A single leucine sits at the center of this site. It lies on a helix of the target, a DNA-packaging protein from Lachnospiraceae bacteria, and several side chains of the binder converge on it. The binder is a nanobody, a small antibody domain that usually grips its target with three loops, CDR1, CDR2 and CDR3. Both chains are numbered straight along the sequences shown here, not by an antibody scheme.

Target: MDGRIIERLKKRVGTRNDEEINELAMSCVRELENTGVYGDPATDALYYQAMVLYCKANFGYDENTERFQTAFEKLRDSMALSGDYAKEKKNGNGGTDLGENL
Starting design: QVQLQESGGGLVQAGGSLRLSCAASGSTFSSAVLGWYRQAPGKQREFVAISYDDKTIYAGSVKGRFTISRDNAKNTVYLQMNSLEPEDTAVYYCNVIEPALEYWGQGTQVTVSA

Predicted starting complex, target first:
């Protein structure tokens, strides 16, 4: 996970634990991809916000943990149903051209 | 702490338009995930539109017909609904997720007659 995203997530969650936040962020990416949601937290604010909610729901015990999980699931499902986060949308700069990465 | 008041629902013929409004008190919209959901009789509540920061997304069934917008100075989110169909008949709910908490409005009925 990009270190700048990890630092932003740590601030939003309220922790200094790089390893745990990185593991949660990677788990969040897997959860989103399992529902067909592909995105980049560096360039998509809604994708990043979903990741914040996921991390808050799973990082530690909090009286709002269930509310964060419910909000995450709503965003995940909405992003999936929008059709805006399909894999082809995020990979449109592919390496099929001869100039980039053959 | 956030109170939501929805308005603009009603009865309209197919092909018509309505604009829903949802005014919030107690918080600023600039940091919130704003959304519209709807629930038809006997169905589960479903996503219609979401706005956060510079990003908006729509359910496939309403793309091109509905537009979510916000006026941060008025703490108000709108849903402009054009080309309405009988299948759009539902109670429409405003939803706000502001950092830690989620809020729902009471709902406004939209009925689209053939």
């Amino acid at each position: 996970m990009d270190g700048r995203i990890i630092e932003r997530l740590k601030k939003r969650v309220g922790t200094r634990n790089d390893e745990e936040i990185n593991e949660l962020a990677m788990s969040c990416v897997r959860e989103l991809e399992n529902t067909g949601v592909y995105g980049d937290p560096a360039t998509d604010a809604l994708y990043y916000q979903a990741m914040v909610l996921y991390c808050k729901a799973n990082f530690g015990y909090d009286e709002n943990t269930e509310r964060f999980q419910t909000a995450f699931e709503k965003l995940r499902d909405s992003m999936a149903l929008s059709g805006d986060y399909a894999k082809e949308k995020k990979n449109g700069n592919g390496g099929t051209d001869l100039g980039e990465n053959l | 702490q956030v109170q939501l008041q929805e308005s603009g629902g009603g009865l309209v013929q197919a092909g018509g338009s309505l604009r829903l409004s949802c005014a919030a008190s107690g918080s600023t919209f600039s940091s919130a995930v704003l959304g519209w959901y709807r629930q038809a009789p006997g169905k589960q509540r479903e996503f219609v539109a979401i706005s956060y920061d510079d990003k908006t997304i729509y359910a496939g069934s309403v793309k091109g017909r509905f537009t979510i917008s916000r006026d941060n100075a008025k703490n108000t989110v709108y849903l402009q609904m054009n080309s309405l169909e009988p299948e759009d008949t539902a109670v429409y709910y405003c939803n706000v997720i502001e950092p830690a908490l989620e809020y729902w409005g009471q709902g406004t009925q939209v009925t689209v007659s053939a």

The leucine is the target's Leu46. In the starting model, the binder's Ile50, Tyr52, Lys55 and Ile57, all from CDR2, rest against it. Around it the target offers more greasy surface (Leu75, Met79, Leu81) and charges of both signs: Asp44 and Asp84 are acidic, while Arg67 and Lys74 are basic. CDR3 covers the basic side, where the binder's Leu101 lies on Arg67 and its Glu102 pairs with Lys74.

Everything here is computed, not measured: a model predicts each complex, and the binding changes come from scoring those predicted interfaces. Each candidate carries one edit to the best design so far, which at first is the starting design.

Good or bad for binding: Asp54→Trp, in CDR2?

Prediction: Bad; binding is expected to be worse, and the starting design stays. The binder's Asp54 only grazes the target's Ala45, and Trp54 only grazes Thr43 instead. Meanwhile the neighboring Asp53 of the binder loses its contact with Ala45. The large aromatic ring probably costs more by disturbing its neighbor than it earns at the edge of the site.

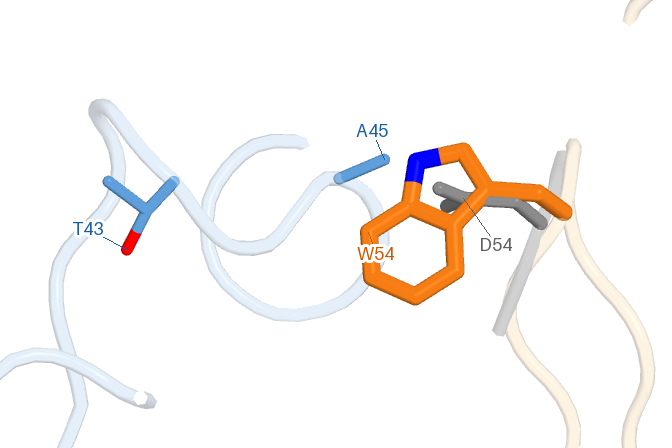
Asp54→Trp in close-up, with the old side chain in gray, the new one in orange, and the target's Thr43 and Ala45 in blue. Throughout, dashed lines are the polar contacts of just the one model drawn; the discussion ignores those that don't recur across predictions.

If you can, please tell me: with the Lys55→Leu variant, does the binder become less sticky toward the target?

Prediction: Yes, far less sticky, so the best design so far is unchanged. The binder's Lys55, in CDR2, does two jobs: its chain lies against the target's Asp44, Leu46 and Tyr85, and its charge forms a salt bridge with Asp44. Leucine can be greasy but cannot pair with an acid, which is a likely reason for the fall. The model finds no placement for Leu55 that it trusts, so the new contacts cannot be read.

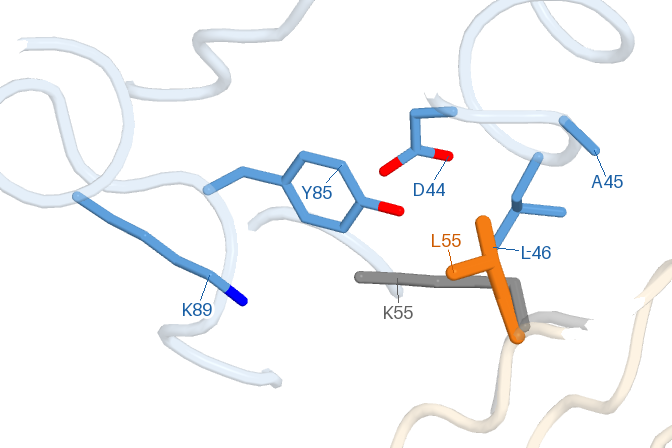
Lys55→Leu, with the variant laid onto the earlier design's pose, beside the target's Asp44, Ala45, Leu46, Tyr85 and Lys89.

If we introduced Lys55→Trp, should we expect the binder to improve?

Prediction: No, expect a steep decline; the candidate is set aside. The same lysine is replaced, this time by a broad aromatic side chain. Tryptophan has plenty of surface to offer the target's Leu46 and Tyr85, but no positive charge for Asp44. That missing charge probably matters again, though the model gives no reliable placement of Trp55 from which to judge.

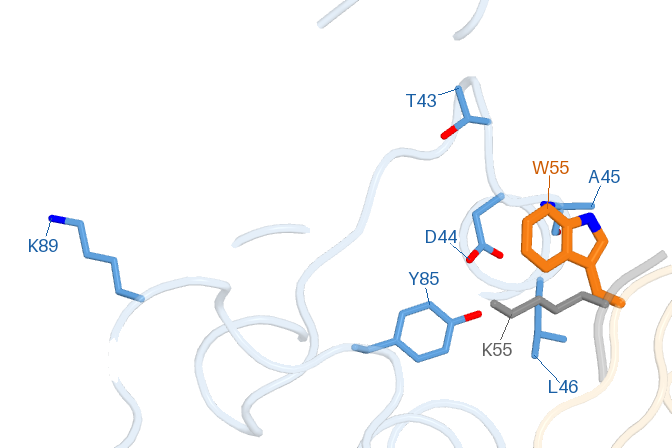
Lys55→Trp in close-up, with the target's Thr43, Asp44, Ala45, Leu46, Tyr85 and Lys89.

I would like to ask, if you don't mind, whether Ala59→Tyr is bad news for the binding of the binder.

Prediction: No, neither good nor bad; binding comes out about the same, and the edit is not carried forward. The binder's Ala59, near the end of CDR2, has no lasting contact with the target. Tyr59 reaches the target's Leu81 and rests on it. The new contact looks favorable, yet it brings no predicted gain, and the contacts alone do not say what offsets it.

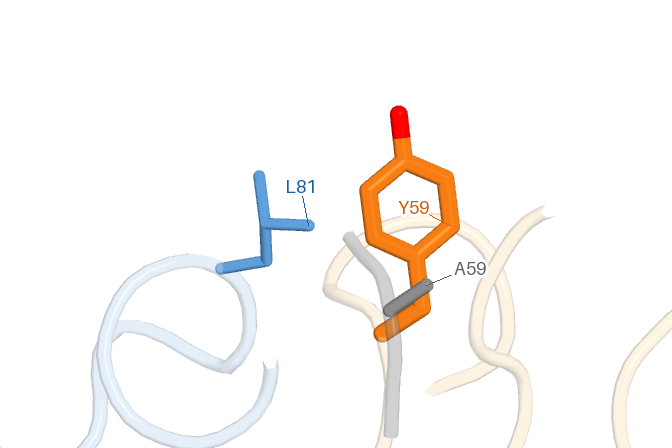
Ala59→Tyr in close-up, with the target's Leu81.

Does Lys55→Tyr bring about stronger binding than that of the best design so far?

Prediction: No, binding weakens greatly, and the lysine stays. This time the new contacts are visible. Tyr55 of the binder touches the target's Asp44 and Ala45 and hydrogen-bonds to the backbone of Thr43, but the contacts with Leu46 and Tyr85 are gone, as is the salt bridge. A neutral hydroxyl is probably a poor substitute for a full positive charge beside Asp44.

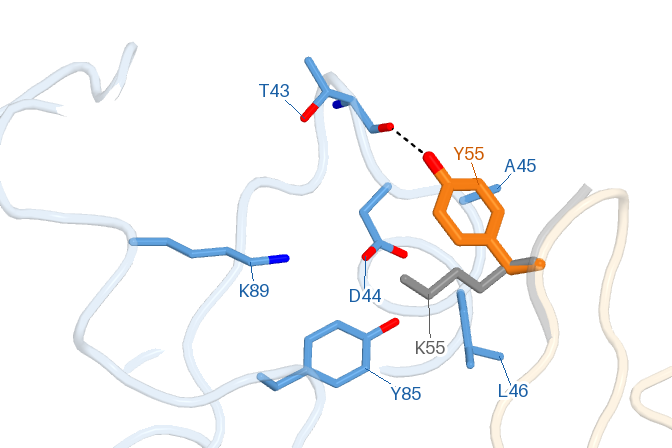
Lys55→Tyr in close-up, with the target's Thr43, Asp44, Ala45, Leu46, Tyr85 and Lys89.

Good or bad for binding: Ile50→Ser, at the start of CDR2?

Prediction: Bad; binding is expected to be worse, and the best design so far stands. The binder's Ile50 rests on the target's Leu46, whereas the small, polar Ser50 makes only slight contact there. Elsewhere the binder gains a hydrogen bond from Tyr52 to the target's Arg12 and a contact from Pro99 to the target's Lys56. These do not make up the difference, probably because serine gives a greasy leucine little to hold.

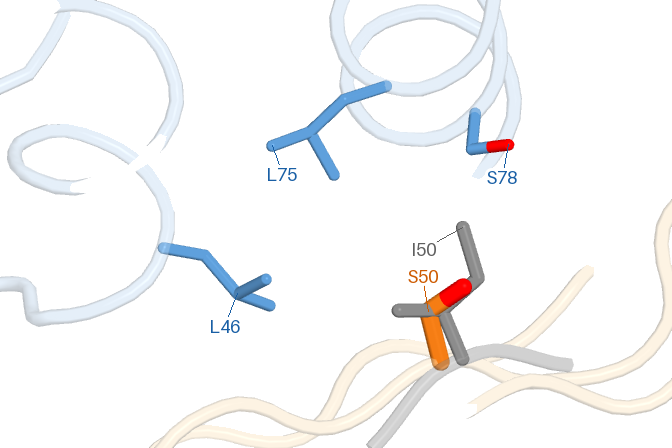
Ile50→Ser in close-up, with the target's Leu46, Leu75 and Ser78.

Might you say whether the Ile57→Phe variant leaves the binder less sticky toward the target?

Prediction: Yes, far less sticky, and the edit is dropped. The binder's Ile57, in CDR2, touches four target residues at once: Leu46, Ser78, Met79 and Ser82. Phenylalanine is also greasy, so loss of hydrophobic character cannot be the explanation. Its larger, flat ring may simply not fit where isoleucine does, but the model offers no dependable placement of Phe57 to confirm that.

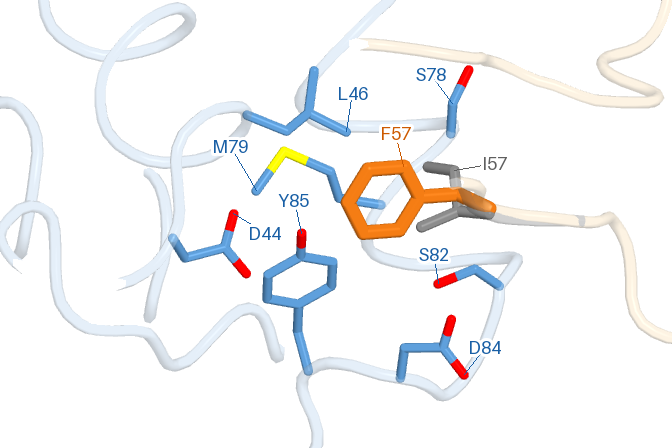
Ile57→Phe, with the variant laid onto the earlier design's pose, beside the target's Asp44, Leu46, Ser78, Met79, Ser82, Asp84 and Tyr85.

If we introduced Ile50→Glu, should we expect the binder to improve?

Prediction: No, expect a severe decline; isoleucine is kept. The edit puts a negative charge where the binder's Ile50 meets the target's Leu46. Leucine has nothing to pair with that charge, so the cost of burying it is a reasonable explanation. The predicted position of Glu50 is too uncertain to show whether it finds a partner elsewhere.

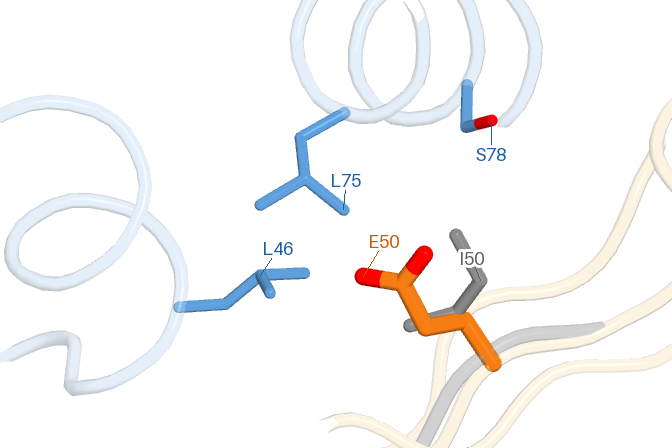
Ile50→Glu, with the variant laid onto the earlier design's pose, beside the target's Leu46, Leu75 and Ser78.

May I ask whether Lys55→Phe is bad news for the binding of the binder?

Prediction: Yes, it's very bad news, and the best design so far keeps its lysine. Phe55 is greasy and aromatic but uncharged, so it cannot renew the salt bridge that the binder's Lys55 makes with the target's Asp44. Leucine, tryptophan, tyrosine and phenylalanine now share the same predicted fate here, and what they all lack is the positive charge. No trustworthy contacts are available for Phe55 itself.

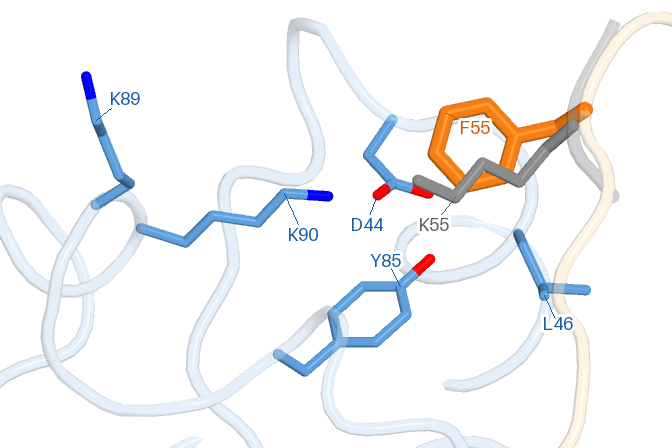
Lys55→Phe in close-up, with the target's Asp44, Leu46, Tyr85, Lys89 and Lys90.

Does Ile57→Gly bring about stronger binding than that of the best design so far?

Prediction: No, binding weakens greatly, and the edit goes no further. Glycine has no side chain, so the greasy surface that the binder's Ile57 lays over the target's Leu46, Ser78, Met79 and Ser82 disappears. That loss probably accounts for much of the drop. The model cannot settle how the altered loop sits.

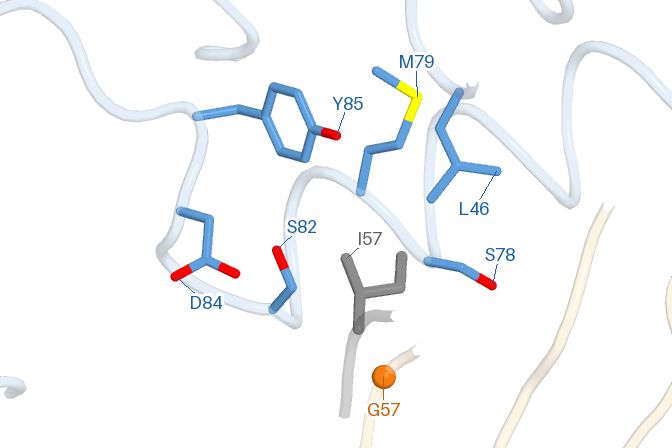
Ile57→Gly in close-up, with the target's Leu46, Ser78, Met79, Ser82, Asp84 and Tyr85.

Good or bad for binding: Ile50→Phe?

Prediction: Bad, and by a large margin; the best design so far is untouched. Phenylalanine keeps the greasy character of the binder's Ile50 but adds a bulky ring close to the target's Leu46. Size is the likelier problem, since polarity is not. This remains a guess, because no firm contacts can be assigned to Phe50.

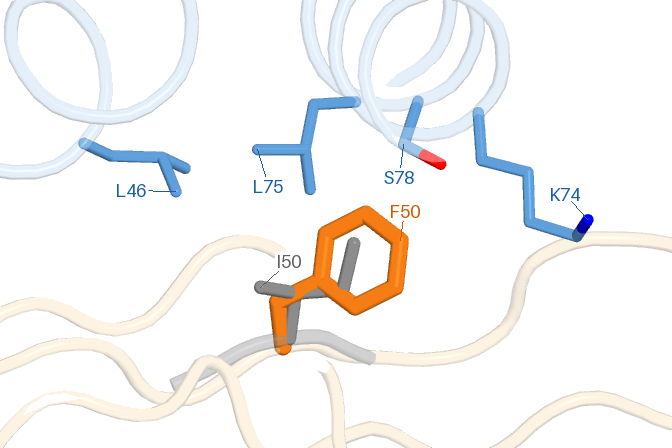
Ile50→Phe, with the variant laid onto the earlier design's pose, beside the target's Leu46, Lys74, Leu75 and Ser78.

With the Ile50→Val variant, please tell me, does the binder become less sticky toward the target?

Prediction: Yes, less sticky, so isoleucine remains. This is the mildest swap at the position: valine is greasy and branched like isoleucine, only one carbon shorter. Val50 of the binder still rests on the target's Leu46, so the list of contacts does not explain the loss. The slightly smaller greasy surface may be part of it.

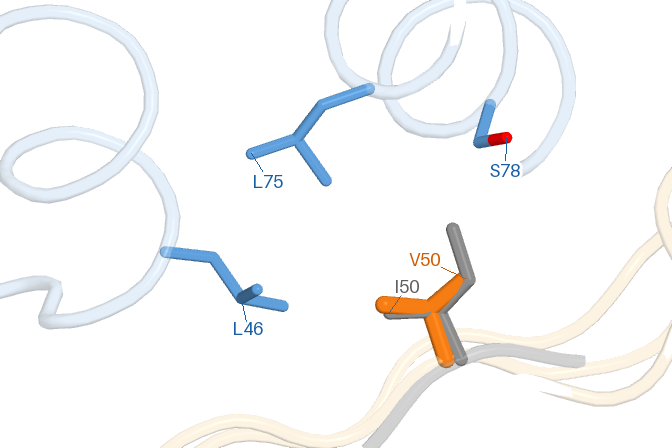
Ile50→Val in close-up, with the target's Leu46, Leu75 and Ser78.

If we introduced Leu101→Asn, in CDR3, should we expect the binder to improve?

Prediction: No, expect a large decline; the candidate is not adopted. The binder's Leu101 lies against the target's Arg67, while the shorter, polar Asn101 holds nothing steadily. The whole binder also shifts. Ile50 and Lys55 lose their contacts with the target's Leu46, Asp53 loses Ala45, and only Val33 gains, touching Leu46. Losing the side chain's grip on Arg67 probably helps to loosen the rest.

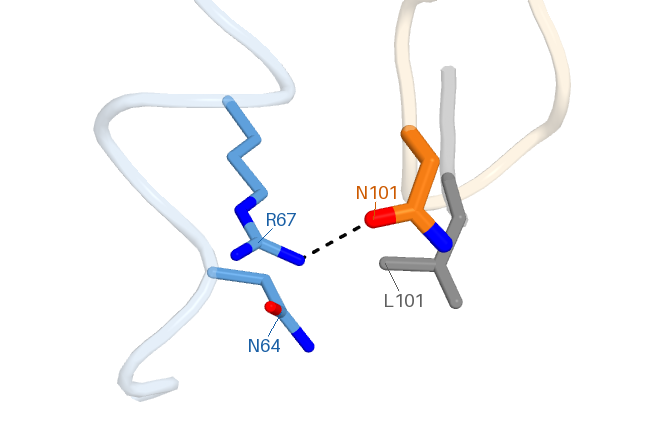
Leu101→Asn in close-up, with the target's Asn64 and Arg67.

Would Ala59→Phe be bad news for the binding of the binder, if you don't mind my asking?

Prediction: Yes, it's very bad news, and alanine stays. Phe59 of the binder settles on the target's Ala71, but the binder moves as a whole and its Leu101 comes away from Arg67. A local contact is gained and an established one lost. Tyrosine at this same position is predicted to be harmless, and the contacts do not show why so similar a ring fares so differently.

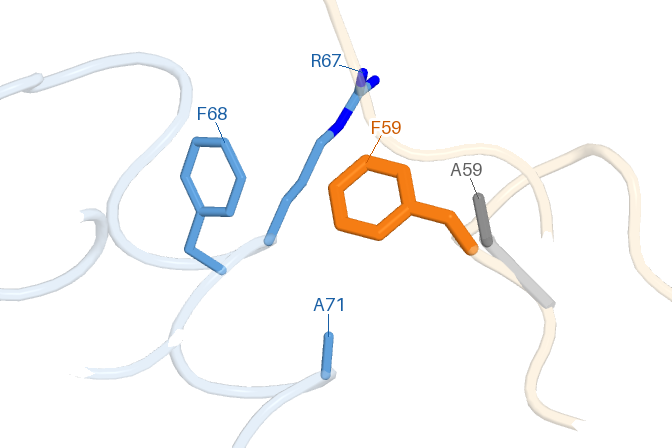
Ala59→Phe, with the old binder laid onto the new pose, beside the target's Arg67, Phe68 and Ala71.

Does Glu102→Asn, in CDR3, bring about stronger binding than that of the best design so far?

Prediction: No; binding roughly matches it, and the edit is not carried forward. The binder's Glu102 lies on the target's Lys74 and forms a salt bridge with it. Asn102 has no charge and only skims that lysine. The binder's Ile50 gains a contact with the target's Leu75, which may offset the loss. This salt bridge seems to add little to the predicted binding.

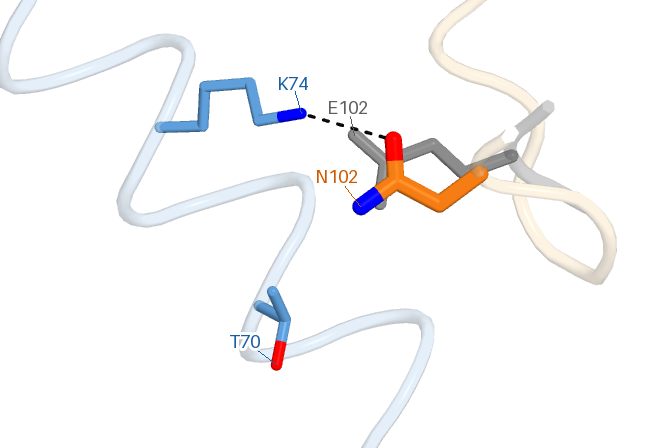
Glu102→Asn in close-up, with the target's Thr70 and Lys74.

Good or bad for binding: Leu101→Tyr?

Prediction: Good; binding is expected to be better, and this candidate becomes the best design so far. Tyr101 of the binder keeps the contact with the target's Arg67 and adds a hydrogen bond to Asn64. The binder's Tyr37 and Ile97 also come to rest on the target's Lys74. An aromatic ring with a polar hydroxyl probably suits this mixed patch, where it can cover the arginine and still bond to the asparagine.

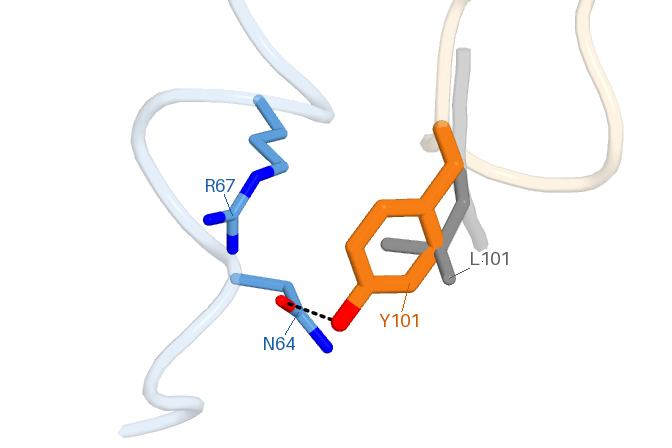
Leu101→Tyr in close-up, with the target's Asn64 and Arg67.

With Ala100→Pro added to the Tyr101 design, does the binder become less sticky toward the target?

Prediction: No, it becomes stickier, and the edit is carried forward beside Tyr101. The binder's Ala100, in CDR3, touches the target's Arg67 and Phe68; Pro100 keeps both and reaches Asn64 as well. Next to it, the binder's Pro99 gains a contact with the target's Leu53, while Val33 lets go of Leu75. Proline's larger greasy surface probably helps, and its rigidity may steady the loop.

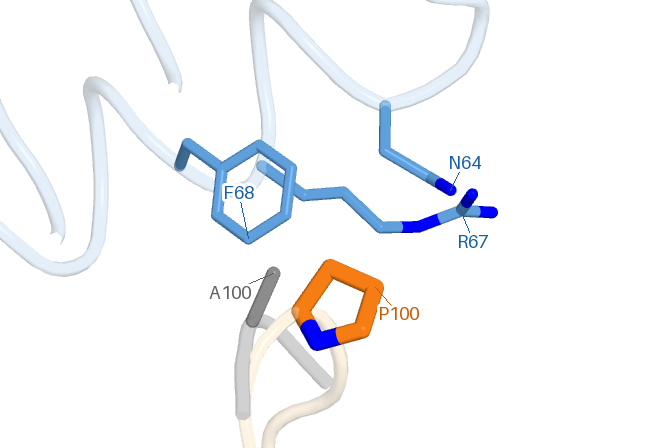
Ala100→Pro in close-up, with the target's Asn64, Arg67 and Phe68.

If we introduced Ile57→His into this newer design, should we expect the binder to improve?

Prediction: No, expect a sharp decline; Ile57 is retained. Histidine places a polar ring where the binder's isoleucine covers the target's Leu46, Ser78, Met79 and Ser82. Poorer greasy contact is a plausible cause, but no reliable placement of His57 is available to test it.

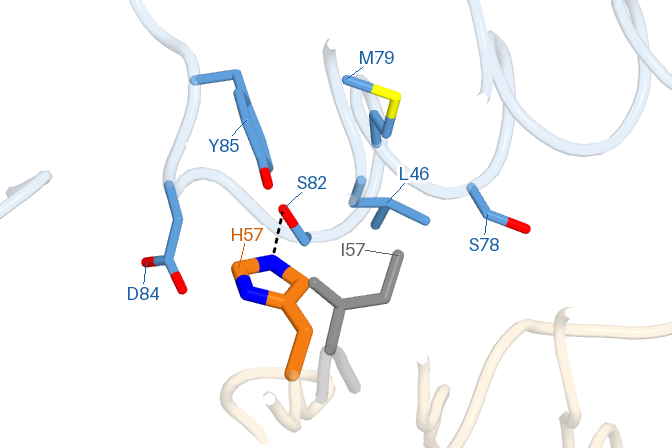
Ile57→His in close-up, with the target's Leu46, Ser78, Met79, Ser82, Asp84 and Tyr85.

The best design overall is therefore the one carrying Leu101→Tyr and Ala100→Pro, predicted to bind far better than the starting design.

Final design: QVQLQESGGGLVQAGGSLRLSCAASGSTFSSAVLGWYRQAPGKQREFVAISYDDKTIYAGSVKGRFTISRDNAKNTVYLQMNSLEPEDTAVYYCNVIEPPYEYWGQGTQVTVSA

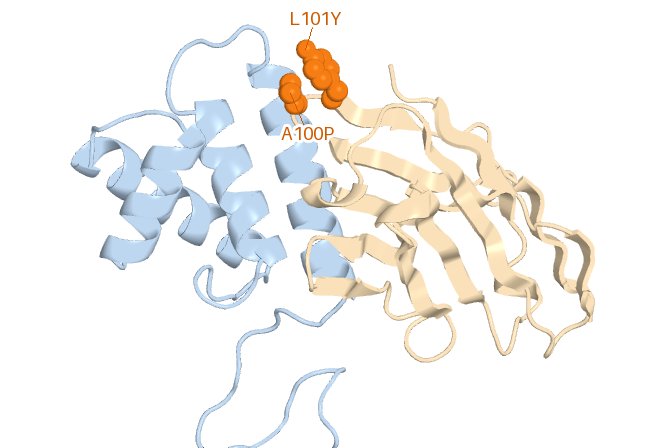
The whole final complex, with the target in pale blue, the binder in pale orange, and the side chains that differ from the start as orange spheres.

What does this target want from a binder?

Prediction: Around the target's Leu46, the predictions favor isoleucine at binder positions 50 and 57. At 50, even valine is expected to cost something, and serine, glutamate and phenylalanine also lose. At 57, phenylalanine, glycine and histidine all fall far behind. Greasy character alone is not enough; size seems to count too.

Beside the target's Asp44, keep a lysine at 55. All four uncharged replacements are predicted to fail badly, even the greasy ones. An acid pairing with the target's Lys74 looks less essential, since losing the charge of Glu102 changes little.

Over the target's Asn64, Arg67 and Phe68, the predictions favor tyrosine at 101 and proline at 100. Asparagine at 101 is far too weak a replacement for leucine. Proline was tried only with Tyr101 in place, so its value without that tyrosine is unknown.

Finally, be wary of adding bulk at the edges of CDR2. Tryptophan at 54 is expected to hurt; at 59, tyrosine is neutral and phenylalanine is strongly unfavorable. A new contact is not, by itself, a sign of stronger predicted binding.